Designing a minibinder against a sea cucumber SRCR domain-containing protein

The target is an SRCR domain-containing protein from Holothuria leucospilota: MSHVLTLSIISVISVDSGSVIQDVRLVNGTSQSSGRIEVLHKGEWGTVCEDGWNLTDSNVVCRQLGYPTALETYRHAFFGEGSGFIWSNELQCIGNESFLSECKQDESRDPVCNHQQDVGVRCGSKRINVC

The starting binder is: SPEEYAAGFKGRYEQSDASSAARIEADQAELASGRASPEERAELRQQIEEDREMMRFGDSRRAQFKAENQ

In silico complex, binder last:
């Protein structure tokens, strides 16, 4: 019975698809609204590879963090190299998602990345005259 | 490759500076137009300062790269 709490949790819906991004953060930026993008996956923080990453994906990162949009995406470890795993699956965000986990993924690509390719972002605050 | 990294390193900070400078110029023009509300003016000034900080960050990174590769 020591596993009672786990056995009845027949997760009708598998929560571990192996590809779920659970959270996002910005590290080593010039402010809280800029920095290296790091994602939480399977309980561990890692970085994101620039291969296949675009401004639309950055917009979703910024929205998830409570900002209206991204101003700019930064490549080649602009905010310094991170450590840990590197998320290299291409996200196919359409731009209106509230969370990165809602974006479709193209797992047919598996580029070889290193931390010199870590991507960063700068999110906008309230931008009244910026579209 | 190290050569690709070095080329990308030089180019990305120059590109970032151009973007920051253009945005500063546009924001300054908007401030000068008189169309912005007090809240919008505060946000424009904050964005200008953030772009200036980004350019300073890039300066620091280029100086570090130069020192490490001399």
């Amino acid at each position: 019975m020591s596993h009672v709490l786990t056995l009845s949790i027949i997760s009708v819906i598998s929560v571990d698809s192996g590809s779920v991004i659970q959270d996002v953060r910005l590290v080593n930026g010039t402010s809280q609204s800029s920095g290296r993008i790091e994602v939480l996956h399977k309980g561990e923080w890692g970085t994101v590879c620039e291969d296949g990453w675009n401004l639309t994906d950055s917009n979703v990162v910024c929205r998830q963090l409570g900002y209206p949009t991204a101003l700019e995406t930064y490549r080649h470890a602009f905010f310094g190299e991170g450590s840990g795993f590197i998320w290299s699956n291409e996200l196919q965000c359409i731009g209106n998602e509230s969370f990165l986990s809602e974006c479709k993924q193209d797992e047919s690509r598996d580029p070889v990345c290193n931390h010199q390719q870590d991507v960063g972002v700068r999110c906008g605050s309230k931008r009244i005259n910026v579209c | 490759s190290p050569e690709e990294y070095a080329a990308g390193f030089k180019g990305r900070y120059e590109q970032s500076d151009a973007s920051s400078a253009a945005r500063i110029e546009a924001d300054q023009a908007e401030l000068a137009s008189g169309r912005a509300s007090p809240e919008e003016r505060a946000e424009l000034r904050q964005q200008i300062e953030e772009d200036r900080e980004m350019m300073r960050f890039g300066d620091s990174r280029r100086a570090q790269f130069k020192a490490e590769n001399q």

Every structure here is modeled, and every verdict on binding is a prediction from those models, not a measurement.

1. What happens if the binder takes Glu30 to Leu, Glu50 to Lys and Phe57 to Trp? Glu30 has no lasting contact, Glu50 forms a salt bridge with target Arg122, and Phe57 rests on target Thr30, Phe78 and Phe79. The candidate is a far poorer predicted binder, with no reliable placement. Lysine may repel Arg122, or tryptophan may crowd the phenylalanines. The starting design remains the baseline.

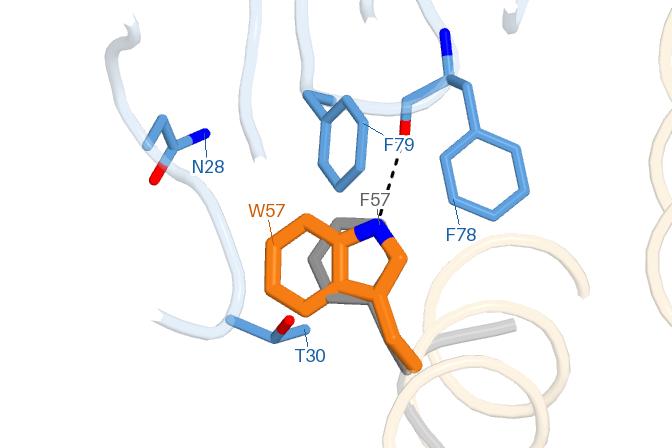
Phe57 to Trp near target Asn28, Thr30, Phe78 and Phe79, with the old side chain gray, the new one orange and target residues blue. Each close-up shows one of several predicted models, with close polar atoms joined by dashes; the text goes by what most predictions agree on, which may be fewer bonds.

2. How about Glu30 to Met and Glu43 to Leu? Only Glu43 sits against the target, at Ile128. Predicted binding is about unchanged, so neither is kept. Leu43 still meets Ile128, and binder Asp27 and Gln47 reach target Arg127, while Glu50 loses its salt bridge. These shifts may offset one another.

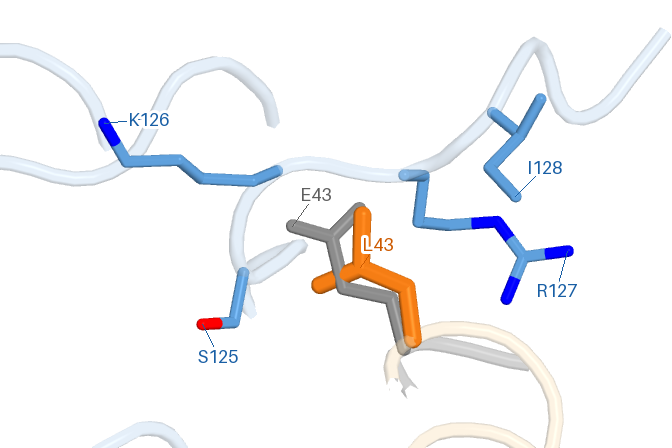
Glu43 to Leu beside target Arg127 and Ile128.

3. Does the charge matter when Glu53 to Gln is made alone? Glu53 only grazes target Thr30. The prediction holds level and the baseline stays. Glutamine grazes the same residue, suggesting that this marginal contact needs no charge.

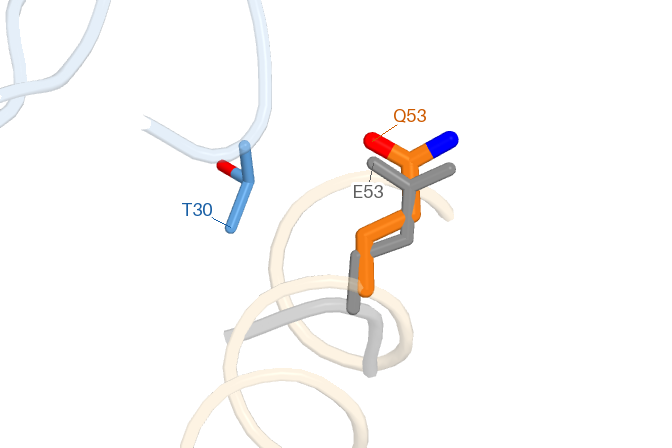
Glu53 to Gln beside target Thr30.

4. What follows from Arg23 to Gln and Leu44 to Val? Arg23, on the first helix, pairs with target Glu72 but also lies near the positive Arg122; Leu44 has no regular partner. A large predicted loss follows, with no dependable pose, and both are dropped. Losing the salt bridge may be costly, though valine is also a poorer helix former than leucine.

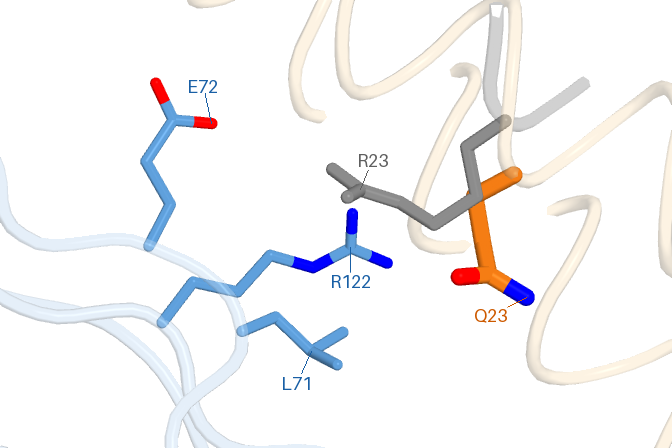
Arg23 to Gln near target Leu71, Glu72 and Arg122.

5. How does the second helix respond to Glu50 to Asp, Glu53 to Leu and Arg61 to Phe? Glu50 bridges to target Arg122, Glu53 skims target Thr30, and Arg61 brushes the target loop at Ala77, Phe78 and Gly80. This is a much poorer predicted binder, and it is discarded. It has no trustworthy pose, so contacts cannot identify the cause.

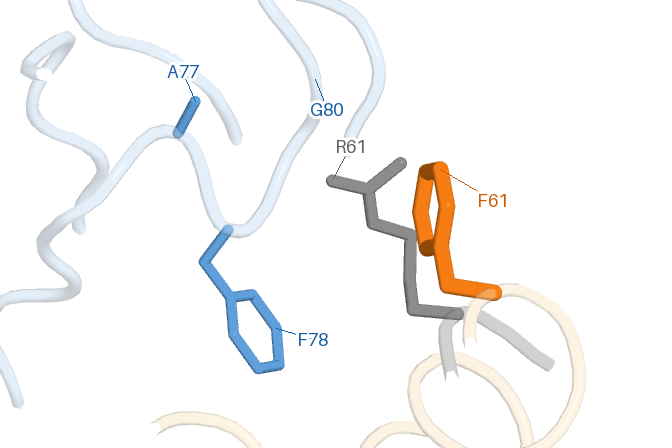
Arg61 to Phe near target Ala77, Phe78 and Gly80.

6. And Glu43 to Asn, Glu50 to Tyr and Arg61 to Leu? The old residues lie against target Ile128, Arg122 and the Phe78 loop, respectively. Again the predicted loss is large, the placement uncertain and the baseline unaltered. Like the previous candidate, this one replaces both Glu50 and Arg61, so either could matter.

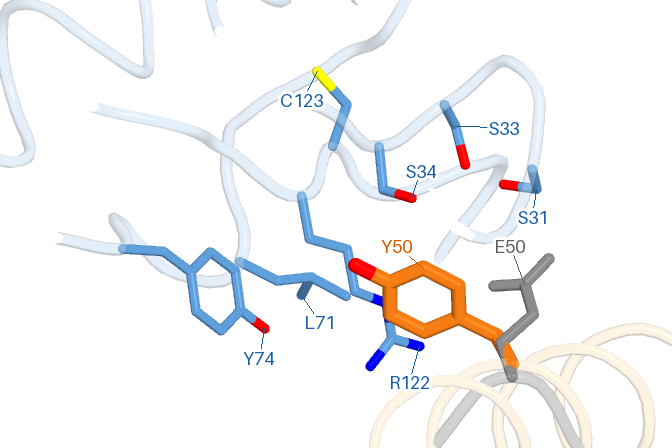
Glu50 to Tyr, laid onto the earlier design's pose, near target Leu71, Tyr74 and Arg122.

7. What do Arg12 to Met, Glu53 to Asn and Phe57 to Val do together? Arg12 lies on target His76 and Phe78 and hydrogen bonds to the His76 backbone; Glu53 grazes target Thr30, and Phe57 covers Thr30, Phe78 and Phe79. The result is a predicted gain and a new baseline. Met12 settles against target Tyr74, Arg75 and Phe78, while Asn53 and Val57 rest on Thr30. Binder Tyr5 gains a bond to the His76 backbone, and Tyr13 leaves Phe78. Flexible, nonpolar methionine plausibly suits this aromatic surface, though its share is not isolated.

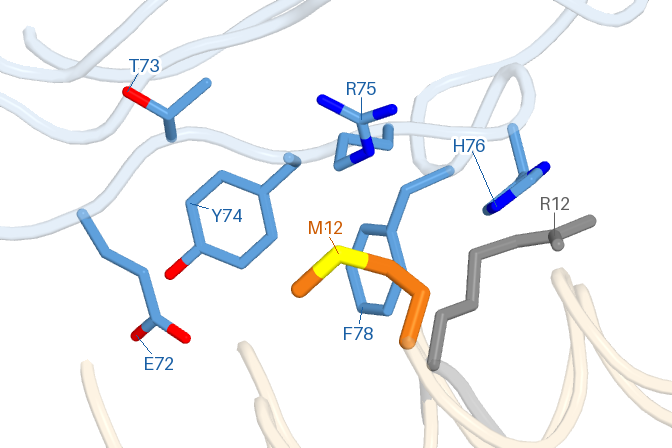
Arg12 to Met among target Tyr74, Arg75, His76 and Phe78.

8. What does the reversal Asn53 to Glu do alone? Asn53 sits against target Thr30. There is no real predicted difference, and asparagine stays. Glutamate makes the same contact, although Tyr5 loses its backbone bond. The preceding gain therefore probably comes from position 12, position 57 or both.

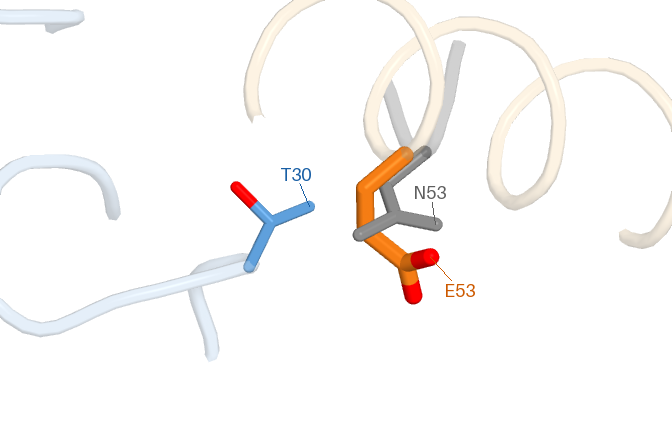
Asn53 to Glu beside target Thr30.

9. What comes of Gly8 to Glu, Gln15 to Met and Asn69 to Asp? Gly8 is just within reach of target His76, Gln15 of target Glu72, and Asn69 has no stable contact. The candidate, a far poorer predicted binder with no settled pose, is set aside. Methionine gives up a possible hydrogen bond to Glu72, and glutamate adds bulk near His76, but neither explanation is tested separately.

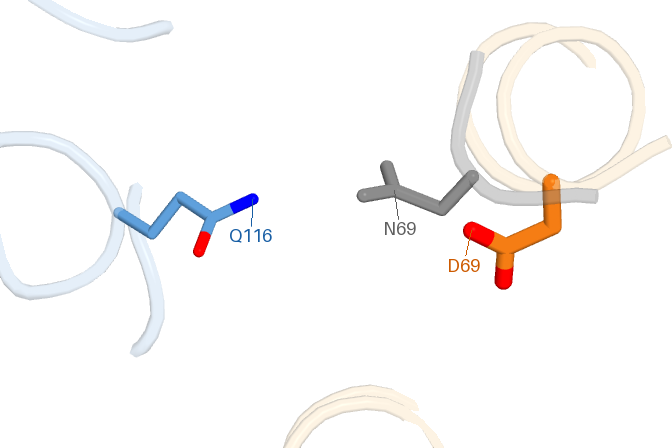
Asn69 to Asp, laid onto the earlier design's pose, with target Gln116.

10. Where does Tyr5 to Arg lead when paired with Asn53 to Glu? Tyr5 leans on target His76 and Gln116 and bonds to the His76 backbone; Asn53 touches target Thr30. This is a better predicted binder and becomes the baseline. Arg5 leaves His76 and hydrogen bonds to Gln116, while Glu53 keeps the Thr30 contact. Since Asn53 to Glu alone is neutral, the long, polar arginine is the likely contributor.

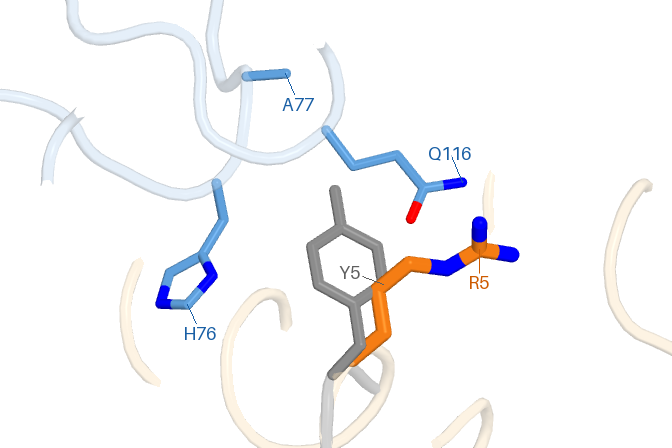
Tyr5 to Arg near target His76, Ala77 and Gln116.

11. What is the effect of Arg62 to Trp? Arg62, on the second helix, makes no sustained contact with the target. A predicted gain results, and the change is kept. Trp62 makes none either, but distant Arg5 now forms a salt bridge with target Glu81. The effect may be indirect; the contacts do not show how it arises.

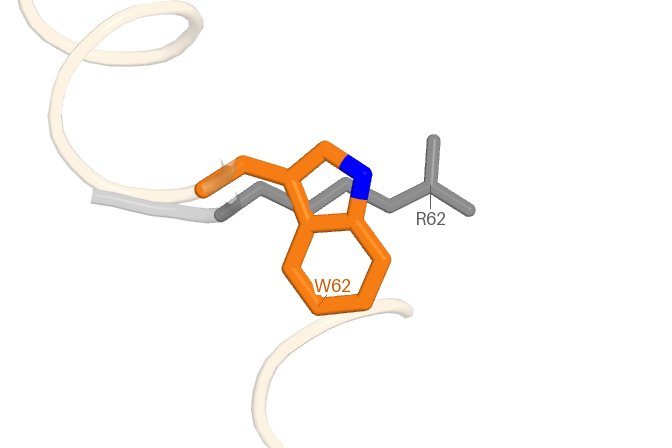
Arg62 to Trp, with no target residue close enough to be drawn.

12. What if Arg5 to Tyr accompanies Glu40 to Leu? Arg5 engages target Glu81 and Gln116, while Glu40 has no steady partner. The two designs are about even in predicted binding, so the baseline stands. Tyr5 regains its His76 contacts, Leu40 meets target Ile128, and Glu43 meets target Arg127. These contacts may compensate for the lost salt bridge.

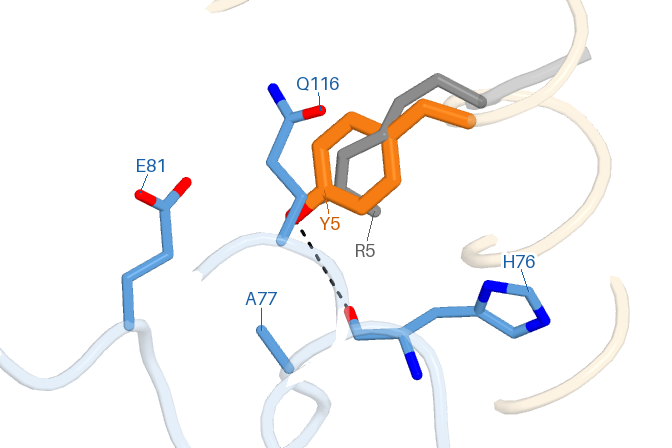
Arg5 to Tyr near target His76, Glu81 and Gln116.

13. How do Asp51 to Asn and Val57 to Phe fare? Asp51 forms a salt bridge with target Arg122, and Val57 reaches only target Thr30. They give a better predicted binder, the next baseline. Asn51 hydrogen bonds to Arg122, and Phe57 spreads over Thr30, Phe78 and Phe79. Binder Met54 gains Phe78, and Arg23 engages target Glu72 and the Leu71 backbone, while Glu50 loses its salt bridge. Fuller aromatic packing may outweigh the lost charge pairs, or asparagine may permit a better seating.

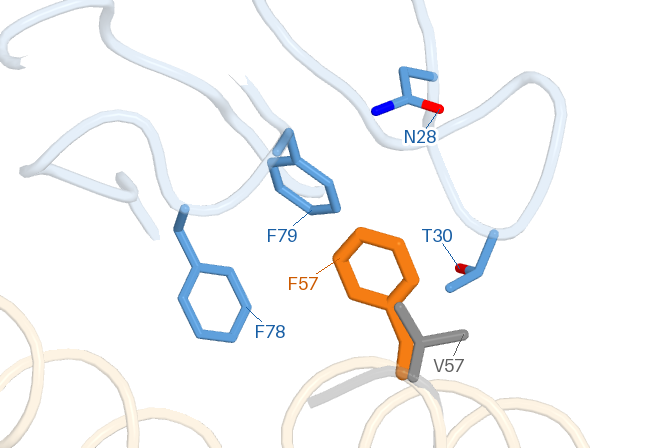
Val57 to Phe near target Thr30, Phe78 and Phe79.

14. What about Asn51 to Asp with Phe57 to Ile? Asn51 bonds to target Arg122, and Phe57 spans target Thr30 and both phenylalanines. The predicted loss is large, and both are rejected. Asp51 and Glu50 bridge to Arg122 again, but Ile57 reaches only Thr30, Met54 leaves Phe78, and Arg23 loses Leu71 and Glu72. The restored salt bridges apparently cannot replace those contacts.

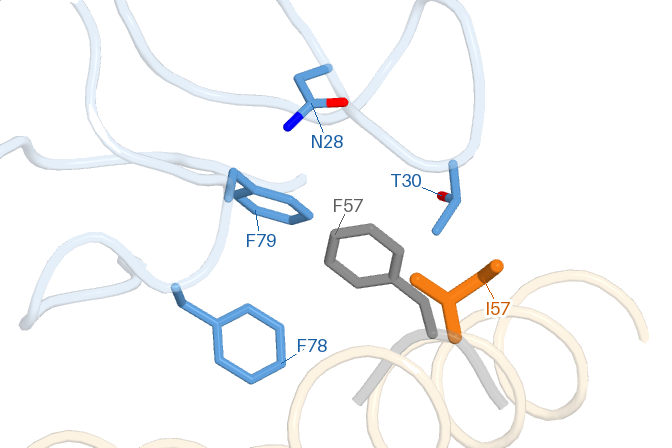
Phe57 to Ile near target Thr30, Phe78 and Phe79.

15. With Asn51 in place, what do Glu53 to Gly and Phe57 to Val bring? Glu53 skims target Thr30, and Phe57 lies across Thr30, Phe78 and Phe79. This candidate is a poorer predicted binder and is not kept. Val57 retains only Thr30, Gly53 has no lasting contact, and binder Ser16 loses Phe78, although Arg61 picks up Phe79. The missing ring is a plausible cause, but glycine may also loosen the helix.

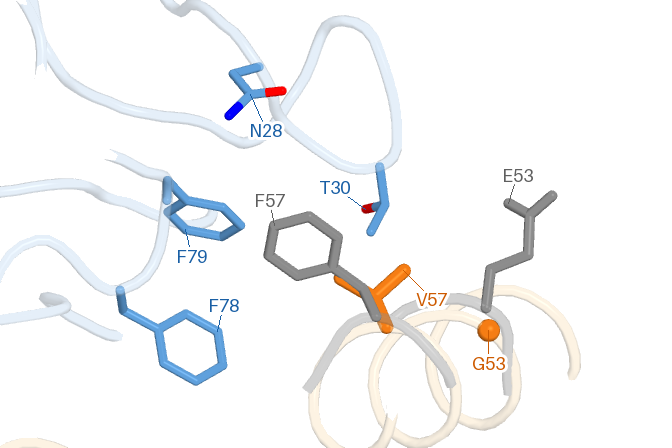
Phe57 to Val and Glu53 to Gly near target Thr30, Phe78 and Phe79.

16. What results from Gly8 to Glu and Met54 to Ser? Gly8 lightly touches target His76, while Met54 nestles among target Tyr74, Phe78, Phe79 and Arg122. It is a large predicted loss, leaving the baseline intact. Glu8 hydrogen bonds to His76, but Ser54 merely brushes Thr30 and Arg122, and the links from Arg5 to Glu81 and Gln15 to Glu72 disappear. Serine probably leaves the aromatic cluster unfilled, though Glu8 also features in an earlier large loss.

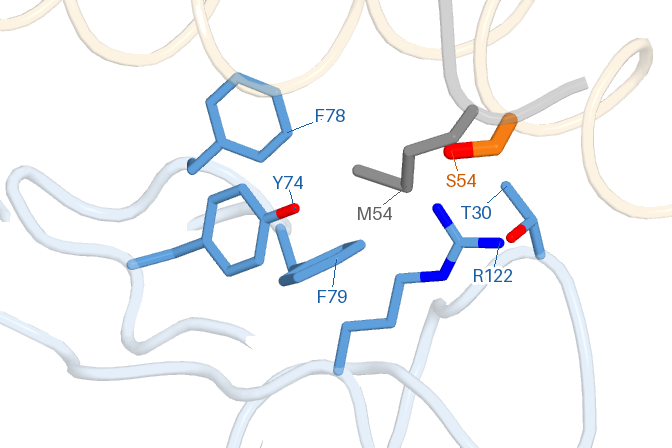
Met54 to Ser among target Tyr74, Phe78, Phe79 and Arg122.

The best design is candidate 13, a far better predicted binder than the start, with a confidently modeled interface. It carries Tyr5 to Arg, Arg12 to Met, Asp51 to Asn and Arg62 to Trp, with Glu53 and Phe57 back as they began.

Its sequence is: SPEERAAGFKGMYEQSDASSAARIEADQAELASGRASPEERAELRQQIEENREMMRFGDSRWAQFKAENQ

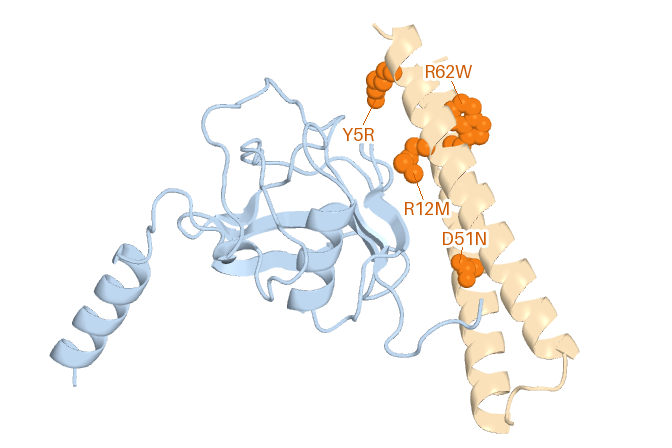
The final complex, with the target pale blue, the binder pale orange and side chains that differ from the start as orange spheres.

What does this target want from a binder? The predictions favor nonpolar cover for its Tyr74, Phe78 and Phe79 from both helices: flexible methionines at binder positions 12 and 54 and a phenylalanine ring at 57, supported by Phe9 and Ser16. Around that core they favor polar partners, with Arg5 for target Glu81 and Gln116, Gln15, Ser19 and Arg23 for target Glu72, neutral Asn51 for target Arg122, and Arg61 for the backbone of target Ala77 and Phe78. Trp62 is favored without a direct contact, and position 53 accepts glutamate, glutamine or asparagine.

The predictions argue against shrinking positions 54 or 57, putting glutamate at 8, replacing Arg23, Glu50 or Arg61, or seeking salt bridges to Arg122 at the expense of aromatic packing. Each of these cautions rests on changes made in combination, so none is established for a single residue.